# Mutating a nanobody against a J domain-containing protein

The target was a J domain-containing protein: MNDYFKDEISKYIFYLVELKGKLQLDFLGVNITHYSNKKVAERWYKEIVKLIHPDKCNHPKATEAMQALEKLYSGMK

The starting nanobody (VHH), numbered sequentially along the chain, was: QVQLVESGGGSVQAGGSLRLSCAASGYTSSIFSMAWFRQAPGKGDERVAVIISSTNEINYADSVKGRFTISQDNAKNTVYLQMNSLKPEDTALYYCASQGEGPYPPGTMNWGQGTQVTVSS

Modelled complex:
């Protein structure tokens, strides 16, 4: 991936906010298993939340990223 | 090179039926799973149905249960989506995805270009 991201938090926020569609899913590491195994989907979701949740970081787009993450995760349940 | 080709889309009145097909080619290893997704205006991508090729294990989105049926023909590397009792909210670009069992990288997805389904009221 692009080595110019400041940290993992900034990278995931960019993927969630600035990317869309199939490219977004690929960069977030989403595959068909996330849609067929709820434990895999929940683990993926929780790991990203640990990085980007507004209570854990002060990135100006953290709330927008969480909203995007919630929308993606809602399709995996 | 891997290719997924969707067909069977079109326009239909509410209550109607369509059958979508997705043919996969160019795989050098076996296909592990196939899925149908859809993208509607103003909504994100939604998984519609997933089938695990070896076990026929199937998962549907709650919004389509009882109306849509996914199936496969392993001899042709083809997956189908039978769509019955169609509603205007089913209007979307429908596209298939596949996940092969490859060594690099794990979980790589292959995507089709999609076929449009339009359901008028």
């Amino acid at each position: 991936m692009n080595d110019y991201f400041k940290d993992e938090i900034s990278k995931y926020i960019f993927y969630l906010v600035e990317l869309k569609g199939k490219l977004q899913l690929d960069f977030l590491g989403v595959n068909i298993t996330h849609y067929s195994n709820k434990k895999v989907a929940e683990r993926w979701y929780k790991e990203i939340v640990k990085l980007i949740h507004p209570d854990k970081c002060n990135h100006p787009k953290a709330t927008e990223a969480m909203q995007a993450l919630e929308k993606l995760y809602s399709g995996m349940k | 090179q891997v290719q997924l080709v969707e067909s069977g889309g079109g326009s239909v009145q509410a209550g109607g039926s369509l059958r979508l097909s997705c043919a996969a080619s160019g795989y050098t290893s076996s296909i592990f799973s196939m899925a149908w997704f859809r993208q509607a205006p103003g909504k994100g991508d939604e998984r519609v149905a997933v089938i695990i090729s070896s076990t026929n294990e199937i998962n549907y989105a709650d919004s389509v249960k009882g109306r849509f049926t996914i199936s496969q023909d392993n001899a042709k590397n083809t997956v189908y989506l039978q769509m019955n009792s169609l509603k205007p909210e089913d209007t979307a670009l429908y596209y298939c995805a596949s996940q092969g069992e490859g060594p690099y990288p794990p979980g790589t997805m292959n995507w089709g270009q999609g076929t449009q389904v339009t359901v008028s009221s």

Nothing was measured at the bench, and all structures and outcomes here were computed.

## Candidate 1: G107V

G107V, in the nanobody's CDR3, was expected to help. Neither the glycine nor the valine made a persistent contact with the target, but interactions appeared elsewhere. The binder's D45 came to rest against target G21, its Q99 gained a hydrogen bond to target T33, and its W111 gained one to target D26.

Valine has far less backbone freedom than glycine, so it may have restrained the loop and helped seat the rest of the binding face. The mutation was kept, and this candidate became the baseline.

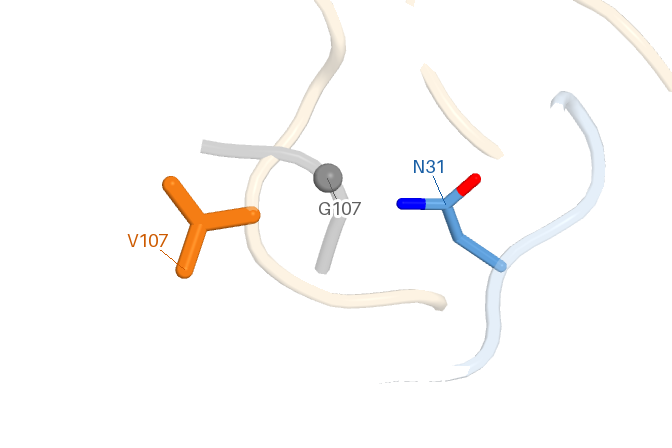
G107V near target N31, with the old side chain in gray, the new one in orange and target residues in blue. The close-ups each come from a single predicted structure, whose polar contacts are dashed; the discussion ignores those that don't recur across predictions.

## Candidate 2: N59L

Predicted binding was reduced by N59L, in CDR2. The asparagine had grazed Y35 and S36 of a target helix, whereas the leucine only brushed Y35. The two side chains are similar in size, but leucine cannot form hydrogen bonds, and I inferred that this edge of the interface had little use for a purely hydrophobic group. The baseline kept N59.

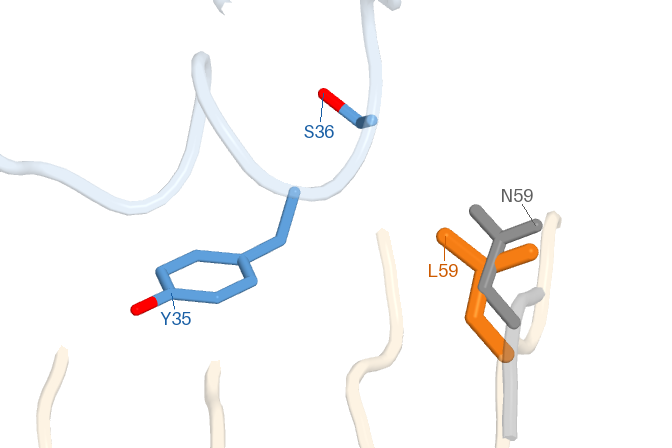
N59L beside target Y35 and S36.

## Candidate 3: N59E

N59E underperformed the baseline in silico. In place of the asparagine's light contact with target Y35 and S36, there was no reliably modelled arrangement to inspect. Glutamate is longer and carries a negative charge, and either property could have been awkward here. Polarity alone apparently was not enough, and the mutation was dropped.

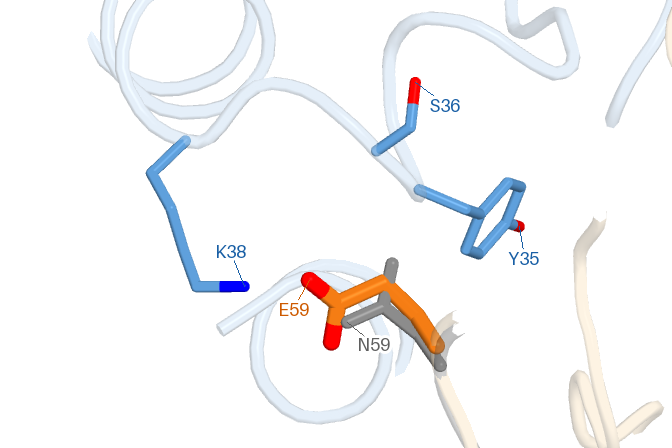
N59E with target Y35, S36 and K38.

## Candidate 4: S33T

The CDR1 mutation S33T was disfavored by the calculation. The binder's serine had lain against target I32, and with threonine the complex could not be placed with confidence. Threonine keeps the hydroxyl and adds only a methyl group, but that branch sits right next to the backbone. The likeliest reading was that there was little spare room beside I32. Serine stayed.

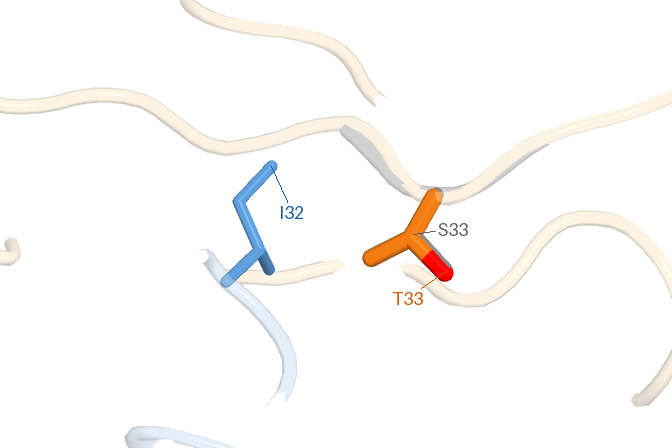
S33T next to target I32.

## Candidate 5: Q99N

With Q99N in CDR3, the nanobody was expected to be a weaker binder. The glutamine had lain against target N31 and I32 while hydrogen bonding to the I32 backbone and to T33. Asparagine held on to the I32 packing but lost the hydrogen bonds and the N31 contact. The binder's A35 also came away from I32.

Both residues end in an amide, so this was probably a matter of reach: with one methylene fewer, the group no longer met its partners. Q99 was retained.

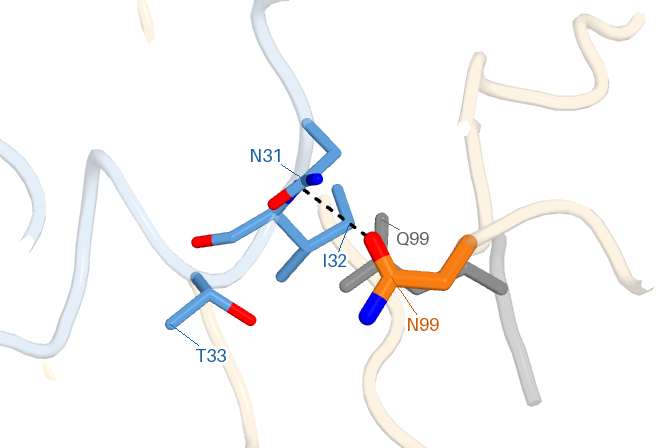
Q99N with target N31, I32 and T33.

## Candidate 6: M109G

M109G, also in CDR3, was expected to hurt badly. The methionine had covered target N31 and I32, where a loop runs into a helix, and the glycine variant gave no dependable model of the complex. Removing the side chain presumably left part of I32 uncovered and may also have loosened CDR3. The mutation was discarded.

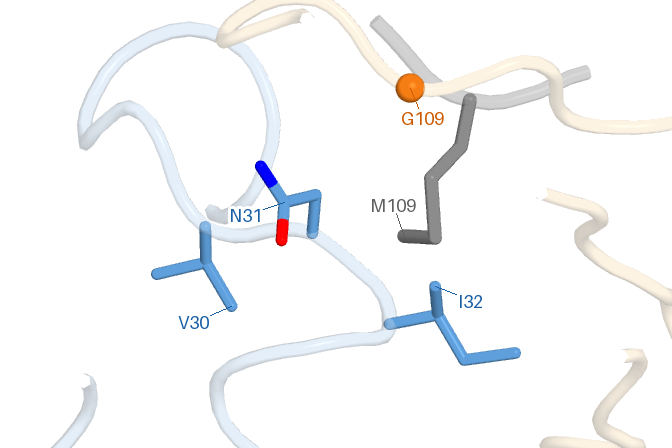
M109G with target V30, N31 and I32.

## Candidate 7: M109L

Predicted binding fell with M109L, though less steeply than with glycine. The methionine's contacts with target N31 and I32 again gave way to an uncertain placement, so I could not tell what the leucine touched.

Taken together, the two substitutions suggested that hydrophobic bulk mattered here and that shape mattered too. Methionine is unbranched and flexible, and may follow this surface in a way that the forked leucine cannot. M109 remained in the baseline.

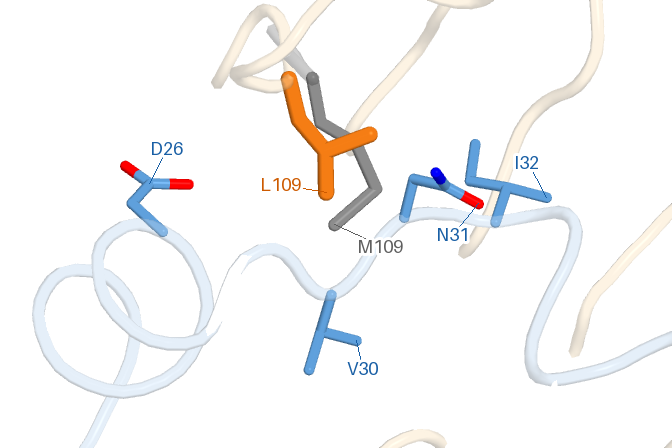
M109L with target D26, V30, N31 and I32.

## Candidate 8: N59S

N59S left predicted binding essentially unchanged. The serine made no lasting contact with the target, so the asparagine's glancing approach to Y35 and S36 seemed to be worth little in this baseline.

That put the earlier results at this position in perspective. Leucine and glutamate had more likely introduced something unfavorable than removed something essential, and a compact, neutral, polar residue appeared sufficient. With nothing gained, N59 stayed.

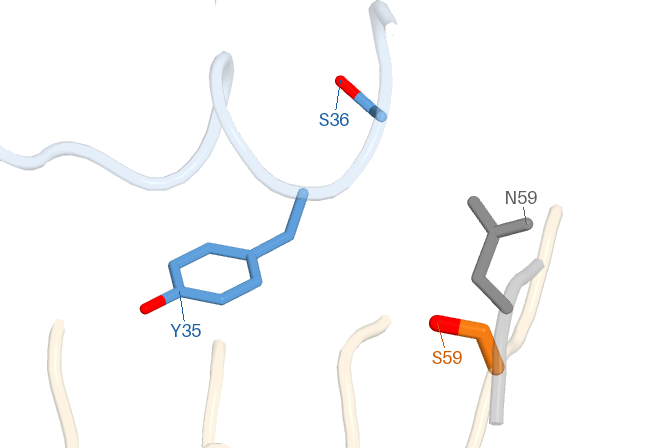
N59S beside target Y35 and S36.

## Candidate 9: A35T

The calculation strongly disfavored A35T, in CDR1. The binder's alanine had set its methyl group against target I32, while the threonine variant produced no trustworthy binding arrangement. Threonine would bring both a branch and a hydroxyl up to a nonpolar side chain. Crowding, burial of an unpaired polar group, or both could account for so large a loss. The alanine was kept.

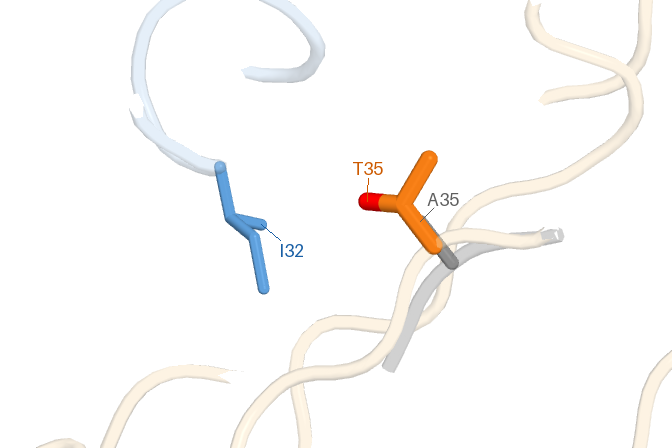
A35T next to target I32.

## Candidate 10: G100R

G100R, in CDR3, outperformed the baseline in silico. Neither residue was in sustained contact with the target, and the contacts offered no explanation. Replacing a glycine next to Q99 might have steadied that part of the loop, or the positive charge might have acted at a distance, but both ideas were conjecture. R100 joined V107 in the new baseline.

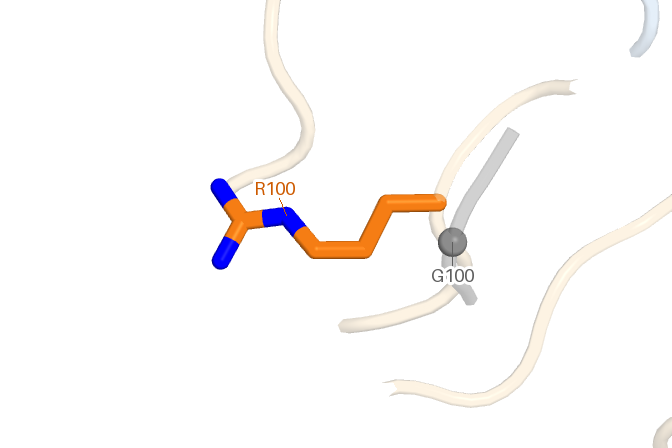
G100R, with no target residue near enough to be drawn.

## Candidate 11: V107I

V107I was expected to make no real difference. Like the valine, the isoleucine formed no persistent contact with the target. Both branch at the beta carbon and restrict the backbone in similar ways, which fitted the idea that the earlier gain over glycine came from loop shape. The extra carbon offered no evident advantage, so the baseline kept valine.

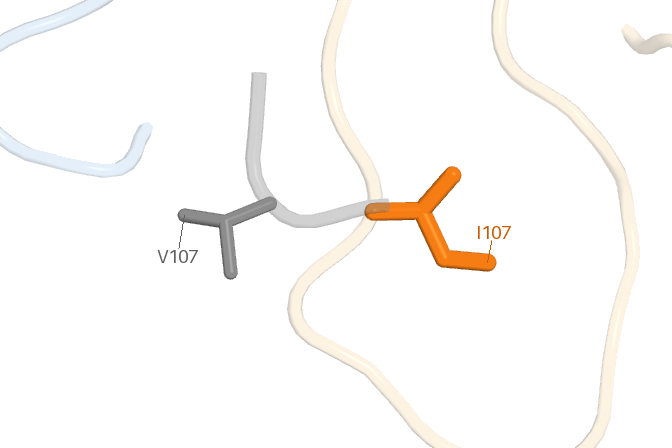
V107I, with no target residue within drawing range.

## Candidate 12: S33R

S33R was expected to give a much weaker binder. The arginine still touched target I32, as the serine had, and the binder's D45 even gained a hydrogen bond to the backbone of target K22. The contacts alone therefore did not explain the drop.

Since threonine had also been disfavored, I suspected that the position needed a very small residue. A long, charged side chain could remain in contact with I32 and still fit poorly around it. The mutation was not carried forward.

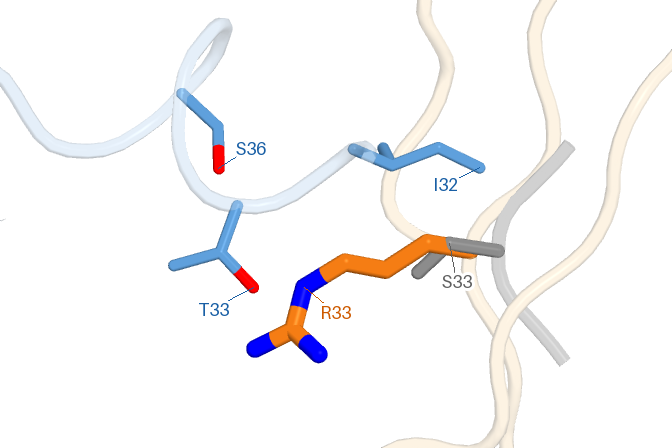
S33R with target I32, T33 and S36.

## Candidate 13: A97Y

Predicted binding was sharply reduced by A97Y, at the base of CDR3. The alanine had only just reached target I32, and with tyrosine the position of the nanobody on the target became uncertain. A faint contact need not mean that there is space to fill. The ring probably collided with the target or displaced neighboring binder side chains that surround I32. A97 was left in place.

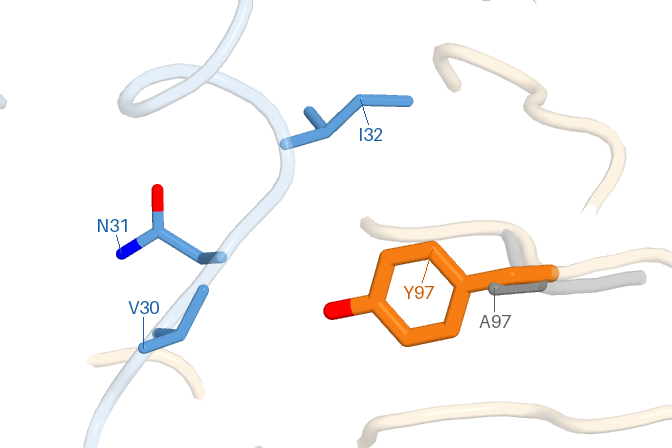
A97Y with target V30, N31 and I32.

## Candidate 14: P105I

The calculation favored P105I, in CDR3. Neither the proline nor the isoleucine engaged the target in a consistent way, but the binder's nearby V107 now lay against target N31. Proline's ring fixes the local backbone, and releasing that constraint may have let the loop settle closer to the target. I105 was added to V107 and R100 in the baseline.

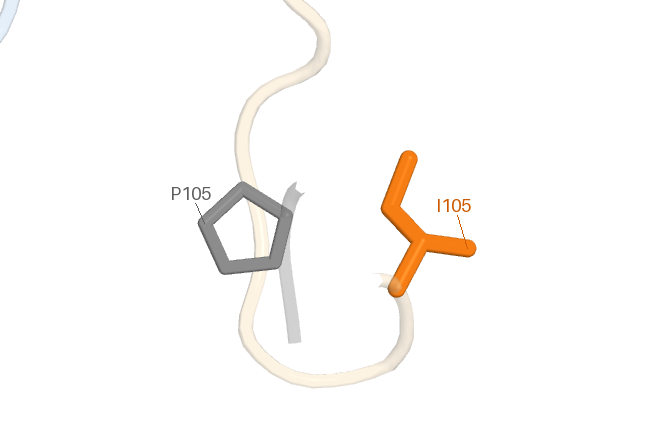
P105I, with the old binder superimposed on the new pose and no target residue close enough to be drawn.

## Candidate 15: Q99T

Q99T underperformed by a wide margin in silico. The glutamine had packed against target I32 and hydrogen bonded to its backbone and to T33, whereas the threonine variant could not be positioned reliably. Threonine is polar, but it reaches even less far than asparagine and lacks the amide. Both results at this position pointed to a need for glutamine's length and terminal group together, and Q99 stayed.

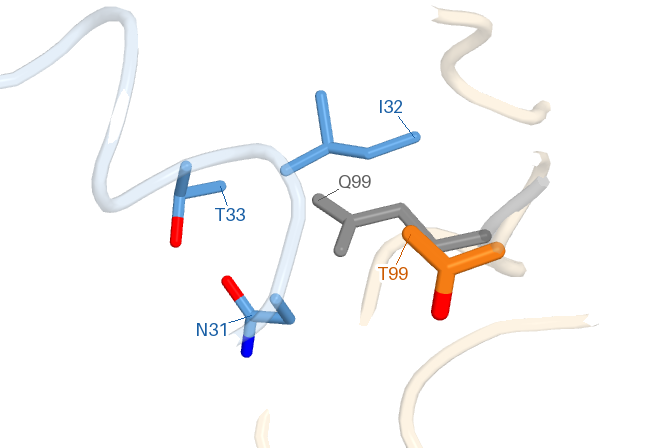
Q99T with target N31, I32 and T33.

## Candidate 16: F32Y/Y104D

Predicted binding was improved by F32Y/Y104D, which added a hydroxyl to an aromatic ring in CDR1 and replaced a CDR3 aromatic with a small acidic residue. Neither binder position held a steady contact with the target before or after. The change showed up in the framework, where Y95 gained a hydrogen bond to the backbone of target K22 and came against target L25.

That suggested a small shift in how the nanobody sat. Because the mutations arrived together, neither could be given the credit, and both were kept.

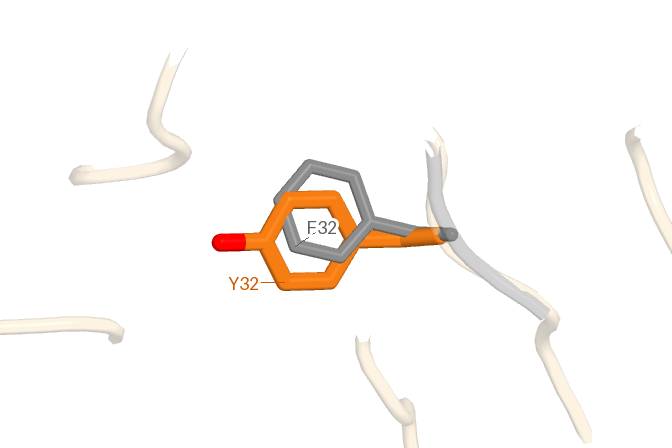
The F32Y mutation of the pair, with no target residue near enough to be drawn.

## The final design

Candidate 16 was the best overall, carrying F32Y/G100R/Y104D/P105I/G107V. It was expected to be a much stronger binder than the starting nanobody, and its interface was modelled with confidence.

Its sequence was: QVQLVESGGGSVQAGGSLRLSCAASGYTSSIYSMAWFRQAPGKGDERVAVIISSTNEINYADSVKGRFTISQDNAKNTVYLQMNSLKPEDTALYYCASQREGPDIPVTMNWGQGTQVTVSS

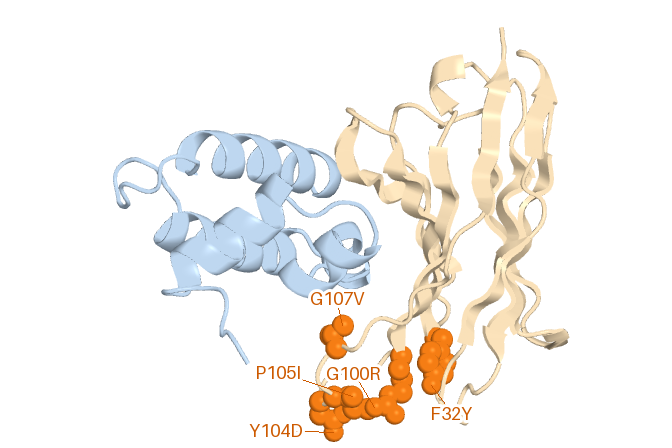
The whole final complex, with the target in pale blue, the binder in pale orange and the side chains that differ from the start as orange spheres.

## What the predictions favored against this target

The interface centered on target I32, which was enclosed by the binder's S33, A35, V50, Q99 and M109. The predictions favored very small side chains at binder positions 33 and 35, and at neighboring 97. They favored flexible, unbranched methionine at 109, and glutamine at 99, long enough to hydrogen bond to the I32 backbone and T33. Farther along the same target helix, the binder's F37 and R47 met Y35, and its I52 met S36. Position 59 accepted a compact, neutral, polar residue, and in the final model N59 hydrogen bonded to the Y35 backbone.

The nanobody framework supplied the other main patch, against target K20 to D26. Its aromatic F37, Y95 and W111 lay against L25, while D45, Y95, W111 and G112 made hydrogen bonds in this stretch. These positions were never mutated, so their importance was inferred from the models alone.

Every predicted gain came from loop positions with no steady target contact at the time of the mutation. Beta-branched residues at 105 and 107, arginine at 100 and the F32Y/Y104D pair were all favored, possibly through their effects on loop shape. The predictions argued against adding bulk or branching around target I32, shortening the binder's Q99, replacing its M109 with glycine or leucine, and putting leucine or glutamate at 59. They favored leaving the close fit around I32 intact and varying the loop residues around it.